Nanobody design against the Bacilli Fe-S cluster assembly protein HesB

Target, HesB: MNITNEAIDFMKDALVEEEIKSVRICTEAGCCGPTLGLIVAAPEATDDVKDFNGLTFAVANDAEAMAENVTLDVESTEDGVSLVLRGLQQTC

Starting nanobody, numbered sequentially along the chain: QVQLQESGGGLVQAGGSLRLSCAASGSIFKGLSVGWYRQAPGKQREFVAISTGALPIRAGSVKGRFTISRDNAKNTVYLQMNSLEPEDTAVYYCNVDYRDPEYWGQGTQVTVSA

Predicted structure:
């Protein structure tokens, strides 16, 4: 899984007042079956953990296949900046 | 300047549900990812969830119980709270991703009784 510098900065800004500077990407129920979600939580023992200049990012073991070729990026629109997953297929 | 208004708080029994609304108004939504935060009496304000378009971020403690959603046409973010517990009692605030005090909403009180 790839994470852009913009996405790292976005998550660090969102967590600026939090003691935990750790985000997990994991599977969760979606409208059309399993999808990926982000939570603020410490890494679990089986996670694939990476550090990005003070942000800990953990890929849950059950999410590794879904996230394999996915990029976590930021998309700018007229309404603002949004965190997006590029390369993730969702049919809903 | 963005103006935020929370609504939907109230008194609810443990196990119950509430849906909070955060309506954003004003002329500019620079960098808008709208987040929900809460502050219980005597505690530091803590993160609950943030809407980032299609990919929200939630606190691990509310995973499976709280769902954040967004209606972009109305510039409104919702926090659906299910299976409420007394420890969820707090004033709930919405804010934009800049963490500027001028972007905080007024807050809405949620009280969960045993």

All structures and binding outcomes here are predictions from modelled interfaces, not measurements.

Variant 1. A54N/R58I changed two CDR2 residues whose contacts were undefined, since the starting design had no reliable placement. Basically, the pair pushed predicted binding upward, and it became the template. Asn54 lay against target Val84 and hydrogen-bonded to the Leu85 backbone. Ile58 paired its backbone with target Leu38 and Val40 and rested on Ile39. CDR2 thus engaged two target strands, though neither edit could be credited alone.

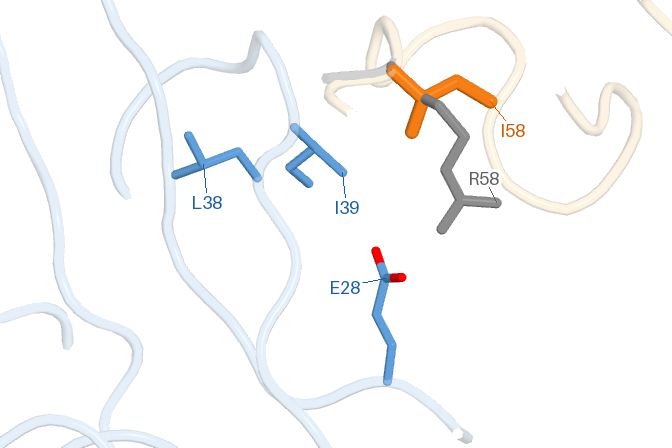
R58I near target Glu28, Leu38 and Ile39, with the old side chain gray, the new one orange and target residues blue. The close-ups each come from a single predicted structure, whose polar contacts are dashed; some don't hold up in repeat predictions, and the text doesn't count them.

Variant 2. L55V shortened a CDR2 side chain that touched target Gly37, Leu38, Leu83 and Leu85. The predicted result was an improvement, and the edit was kept. Val55 retained the leucines and exchanged Gly37 for Val84. Its compact, branched shape may have suited the hydrophobic patch between the strands.

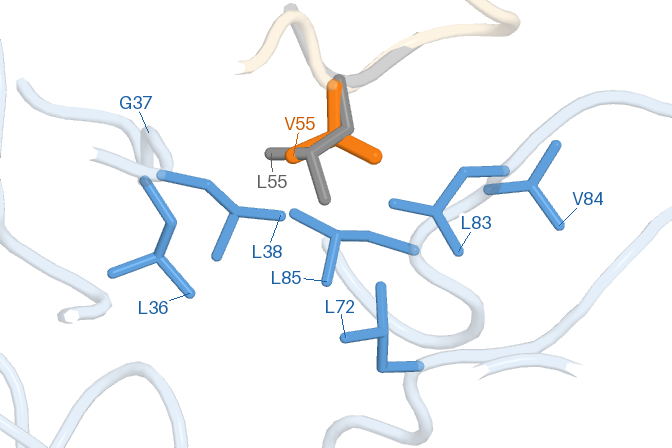
L55V among target Gly37, Leu38, Leu83, Val84 and Leu85.

Variant 3. V55M lengthened the same side chain, then against target Leu38, Leu83, Val84 and Leu85. This binder was predicted to bind about as strongly as the template, which stayed. Met55 additionally reached target Leu36 and Gly37, but the cost of ordering a flexible chain may have offset the extra contact.

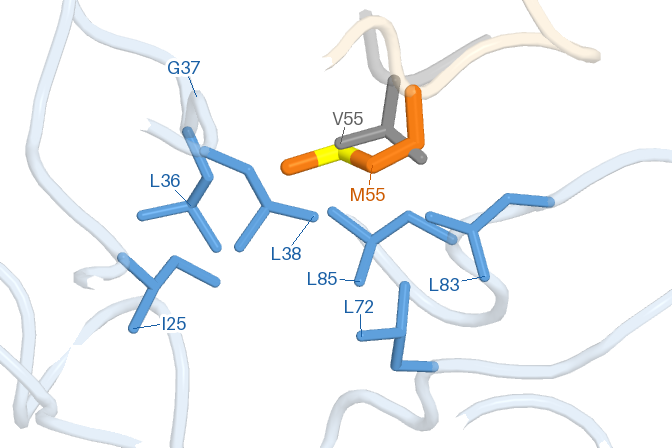
V55M among target Leu36, Gly37, Leu38, Leu83 and Leu85.

Variant 4. I57V/I58V trimmed Ile57, which touched target Leu38 and Leu83, and Ile58, which touched Ile39 and paired with the Leu38 and Val40 backbone. Modelled binding moved downward, and the edits were dropped. Backbone pairing survived, but Val57 lost Leu83, Val58 lost Ile39, and binder Thr52 left target Phe10. Reduced hydrophobic burial probably outweighed a new hydrogen bond from binder Gly53 to target Ser82.

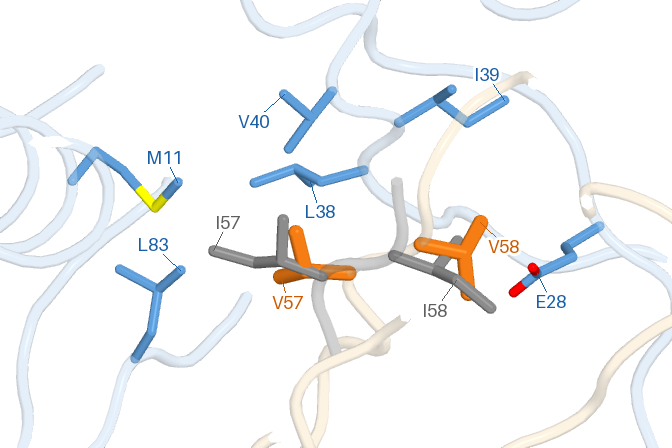
I57V/I58V near target Met11, Leu38, Ile39, Val40 and Leu83.

Variant 5. V55T/Y98H altered Val55, in the target's leucine patch, and CDR3 Tyr98, which contacted target Asp13, Ala14 and Val16 and hydrogen-bonded to the backbone there. The prediction was a large setback, leaving the template unchanged. Thr55 kept only Leu38 and Leu85, and His98 touched only Phe10. Binder Arg99 lost its salt bridge to target Asp13, although binder Arg45 gained one to Glu17. Either a hydroxyl among leucines or the lost tyrosine contacts could have been responsible.

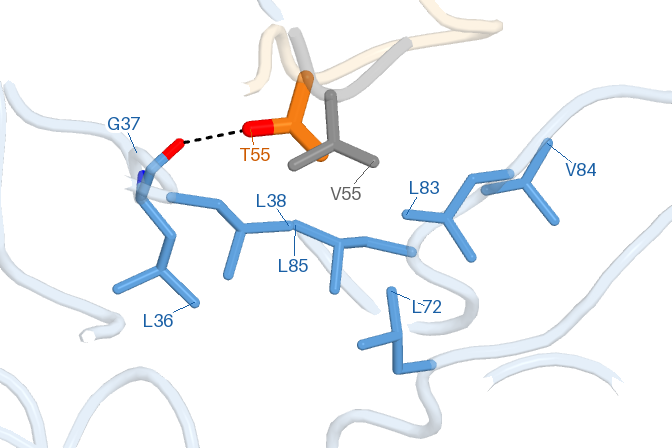
V55T among target Leu38, Leu83, Val84 and Leu85.

Variant 6. F29Y/G53F/N54T changed Phe29, which had no stable partner, Gly53, which grazed target Ser82 through Val84, and Asn54, which touched Val84 and bonded to the Leu85 backbone. This binder was predicted to bind far more weakly than the template and was discarded. It had no dependable placement. A crowding ring at 53 or loss of the Asn54 amide could explain that, but neither was isolated.

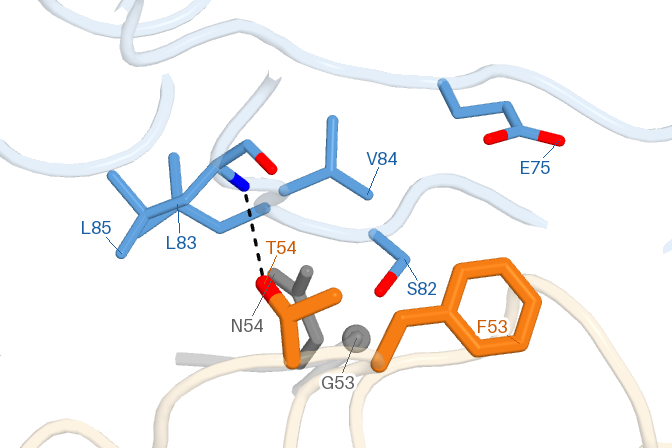
G53F/N54T beside target Glu75 and Ser82 through Leu85.

Variant 7. S33F/N54Y put rings in place of CDR1 Ser33 and CDR2 Asn54, which hydrogen-bonded to the target backbone at Val81 and Leu85, respectively. Basically, this drove predicted binding sharply downward, and the template stood. The model could not settle on a complex, perhaps because bulky rings fitted poorly where small polar groups had approached the strand.

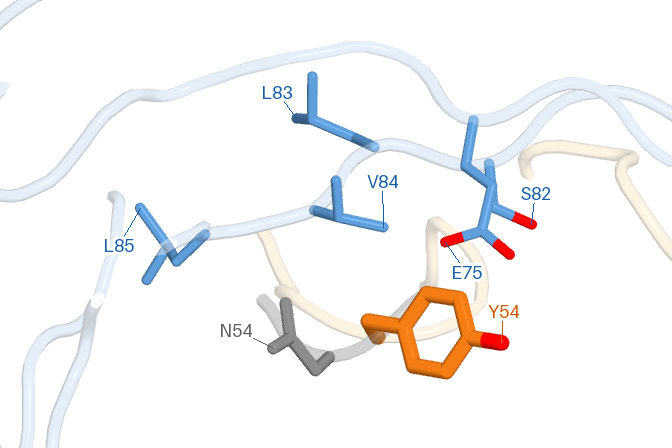
N54Y beside target Glu75, Leu83, Val84 and Leu85.

Variant 8. T52L enlarged a CDR2 residue that touched target Phe10 and Leu83 and hydrogen-bonded to the Leu83 backbone. In summary, it was a large predicted setback and was not kept. This single edit left the binder without a credible docking position. Leucine removed the hydroxyl and added bulk, and may have been too large for the space beside Phe10.

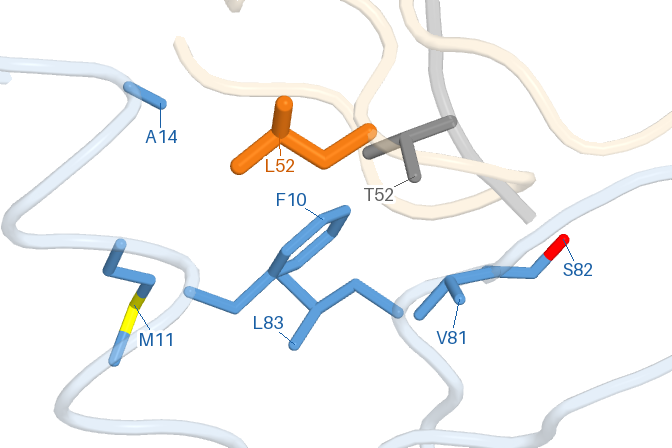
T52L near target Phe10, Met11, Ala14 and Leu83.

Variant 9. N54Y/Y98M replaced Asn54, at target Val84 and Leu85, and Tyr98, at target Asp13, Ala14 and Val16. Computed binding was far weaker than the template's, so both edits were dropped. Tyr54 still touched Val84 and Met98 met Phe10 and Ala14, but neither kept its predecessor's hydrogen bonding. Binder Val55 also lost target Leu83 and Val84, suggesting that CDR2 had shifted.

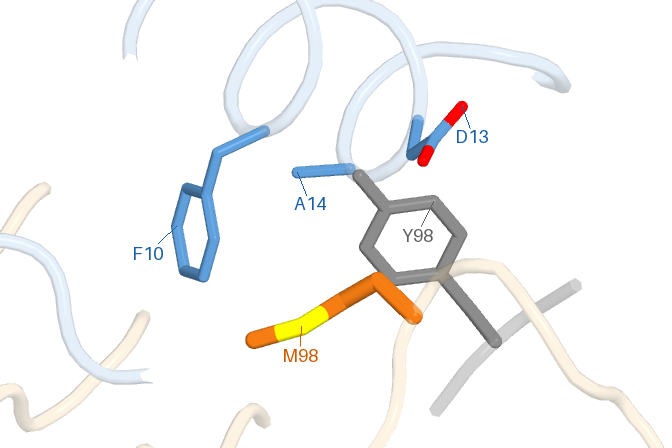
Y98M near target Phe10, Asp13 and Ala14, with the old binder laid onto the new pose.

Variant 10. G31Y/N54Y changed CDR1 Gly31, which brushed target Gly80 through Ser82, and Asn54, bonded to the target Leu85 backbone. Predicted binding fell steeply, and the template remained. No reliable complex emerged. Tyr54 had now appeared in three much weaker variants, which cast suspicion on it, although it always had a companion edit.

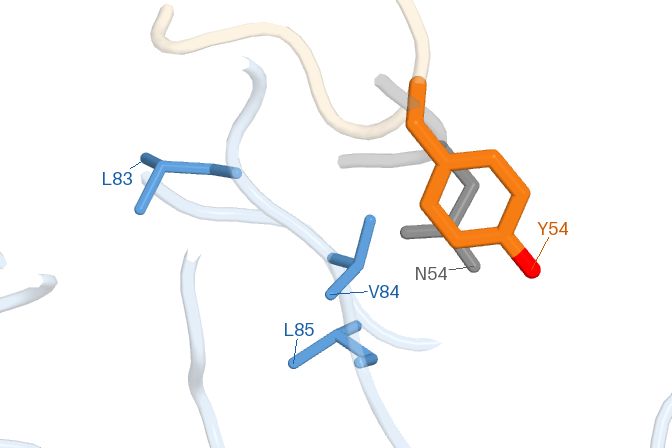
N54Y beside target Leu83, Val84 and Leu85.

Variant 11. P56N replaced a CDR2 proline that only grazed target Leu38. The modelled outcome was an improvement, and this became the template. Asn56 formed a backbone-to-backbone hydrogen bond with Leu38. Proline has no backbone NH and restricts the chain, so its removal probably allowed better strand pairing. Binder Tyr37 also gained a hydrogen bond to the target Ala14 backbone, while binder Val55 lost Val84.

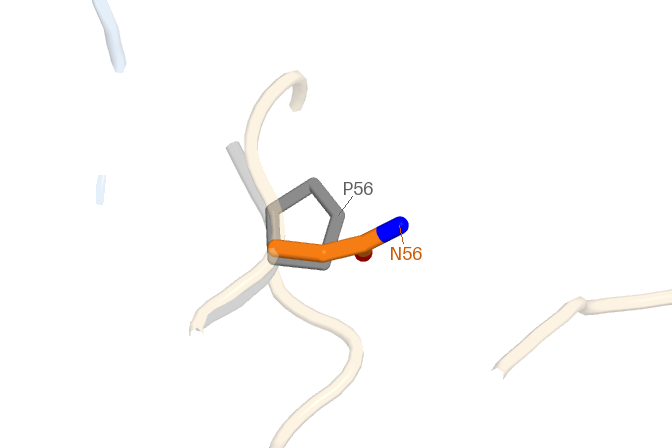
P56N, with no target residue close enough to be drawn.

Variant 12. N54W/I57R changed Asn54, which touched and hydrogen-bonded to target Leu85, and Ile57, which lay against target Leu38 and Leu83. This binder was expected to bind far more weakly than the template and was set aside. Its placement was unresolved. A bulky indole at the strand edge and a charge among leucines were both plausible causes.

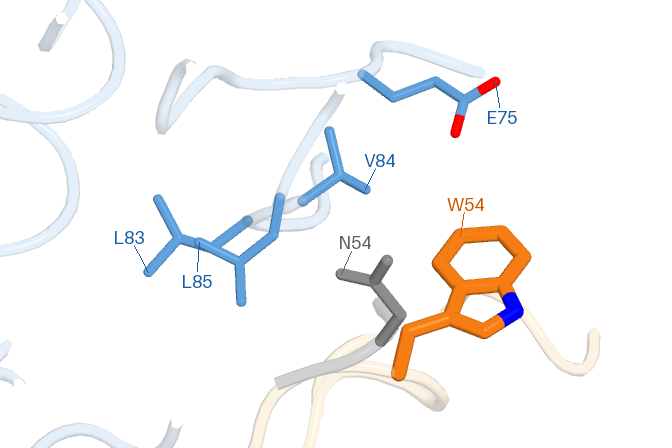
N54W near target Glu75 and Leu83 through Leu85, with the variant laid onto the earlier design's pose.

Variant 13. T52A/G53I shrank Thr52, which touched target Phe10 and Leu83, and added a side chain at Gly53; both residues hydrogen-bonded to the Leu83 backbone. Basically, the pair raised predicted binding and was carried forward. Ala52 kept only a nonpolar contact with Leu83. Ile53 retained the backbone pairing and covered target Glu75, Ser82 and Val84, while binder Ser33 paired with the Val81 backbone. The new burial probably helped, though the edits were not separated. The hydroxyl at 52 proved dispensable here, pointing to bulk as the problem in variant 8.

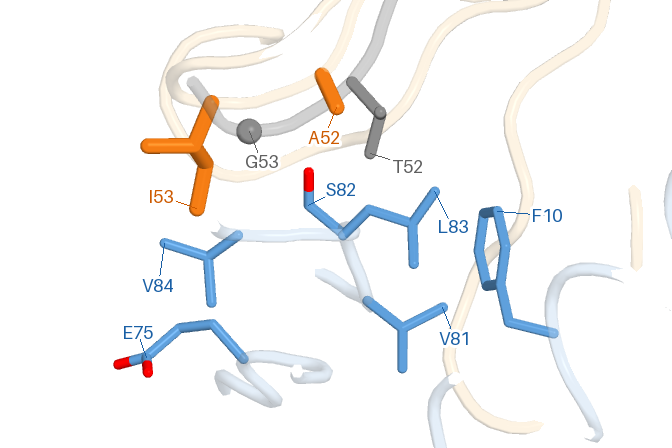
T52A/G53I near target Phe10, Glu75, Ser82, Leu83 and Val84.

Variant 14. V55T/I57L/I58W changed Val55, then on target Leu85, Ile57, on Met11, Leu38 and Leu83, and Ile58, paired with the Leu38 and Val40 backbone. The prediction was a setback, and the template was retained. Thr55 touched Leu38 and Leu85 and bonded to the Leu36 backbone, while Leu57 turned toward Val23, Ile39 and Val40. Trp58 kept the pairing but added no contact for its size. Binder Ser33 lost a hydrogen bond to target Ser82. These mixed changes did not identify a cause.

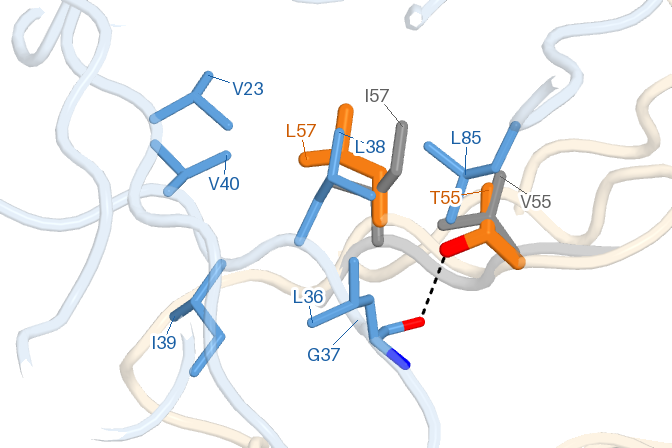
V55T/I57L near target Val23, Leu36, Leu38, Val40 and Leu85.

Variant 15. I57L alone changed the residue lying against target Met11, Leu38 and Leu83. This binder was predicted to bind about as strongly as the template and was not adopted. Leu57 kept Leu38 and traded the others for Val23, Ile39 and Val40, apparently an even hydrophobic exchange. That suggested V55T, I58W or both had caused the preceding loss.

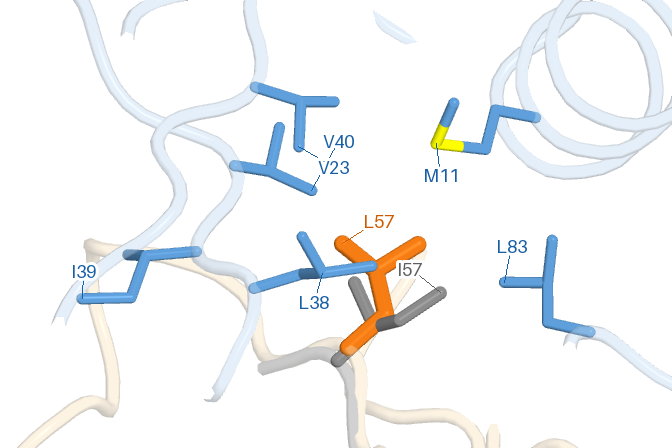
I57L among target Met11, Val23, Leu38, Ile39, Val40 and Leu83.

Variant 16. S33P/I57L/P101R changed Ser33, which touched target Phe10 and hydrogen-bonded along Val81 through Leu83, Ile57, on target Met11, Leu38 and Leu83, and CDR3 Pro101, which had no lasting contact. Predicted binding moved upward, and all three edits were kept. Pro33 gave up the hydrogen bonds and nestled against Phe10, Val81 and Ser82. Leu57 met Val23, Leu38 and Val40, and Arg101 found no stable partner. Binder Ile50 gained target Phe10, and binder Arg45 formed a salt bridge with Glu17. Proline may have stiffened CDR1 in a useful shape, but its contribution was not isolated.

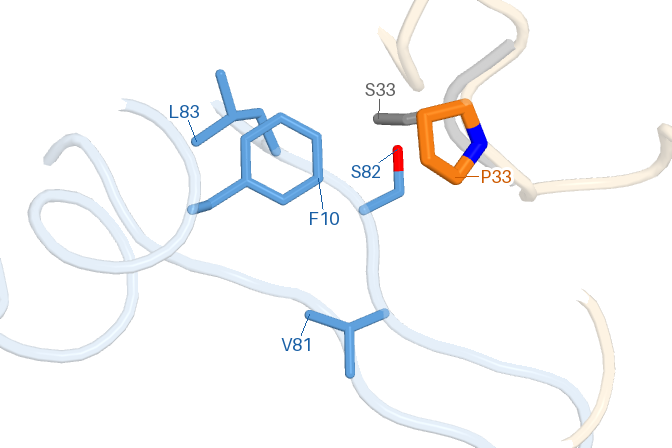
S33P near target Phe10, Val81, Ser82 and Leu83.

Variant 16 was the best overall, with a confidently modelled interface and far stronger predicted binding than the start.

Final nanobody: QVQLQESGGGLVQAGGSLRLSCAASGSIFKGLPVGWYRQAPGKQREFVAISAINVNLIAGSVKGRFTISRDNAKNTVYLQMNSLEPEDTAVYYCNVDYRDREYWGQGTQVTVSA

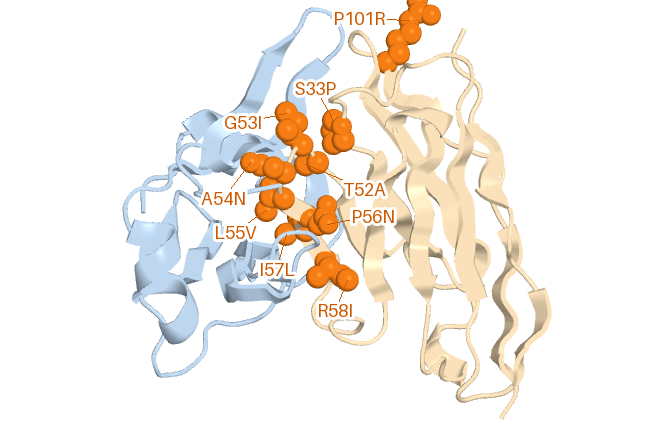
The final complex, with the target pale blue, the binder pale orange and side chains that differ from the start as orange spheres.

The predictions favored a CDR2 that paired with two target strands: binder Ile53 and Asn54 along Leu83 to Leu85, and binder Asn56, Ile58 and Gly60 along Leu38 to Val40. They favored a small residue at 52, asparagine at 54, a non-proline backbone at 56, and aliphatic side chains at 53, 55, 57 and 58. Valine or methionine served at 55, and isoleucine or leucine at 57. Around this core, binder Pro33 and Ile50 covered target Phe10, and binder Phe47 met Leu15, Glu18 and Val40. Binder Arg45 and Arg99 supplied positive charge for target Glu17 and for Glu78 and Asp79, respectively.

The clearest edit to avoid was leucine at 52. On evidence from combined edits only, the predictions also disfavored replacing Asn54 or Tyr98, putting threonine at 55 or arginine at 57, trimming 57 and 58 together, and adding aromatic rings at 31, 33, 53 or 58.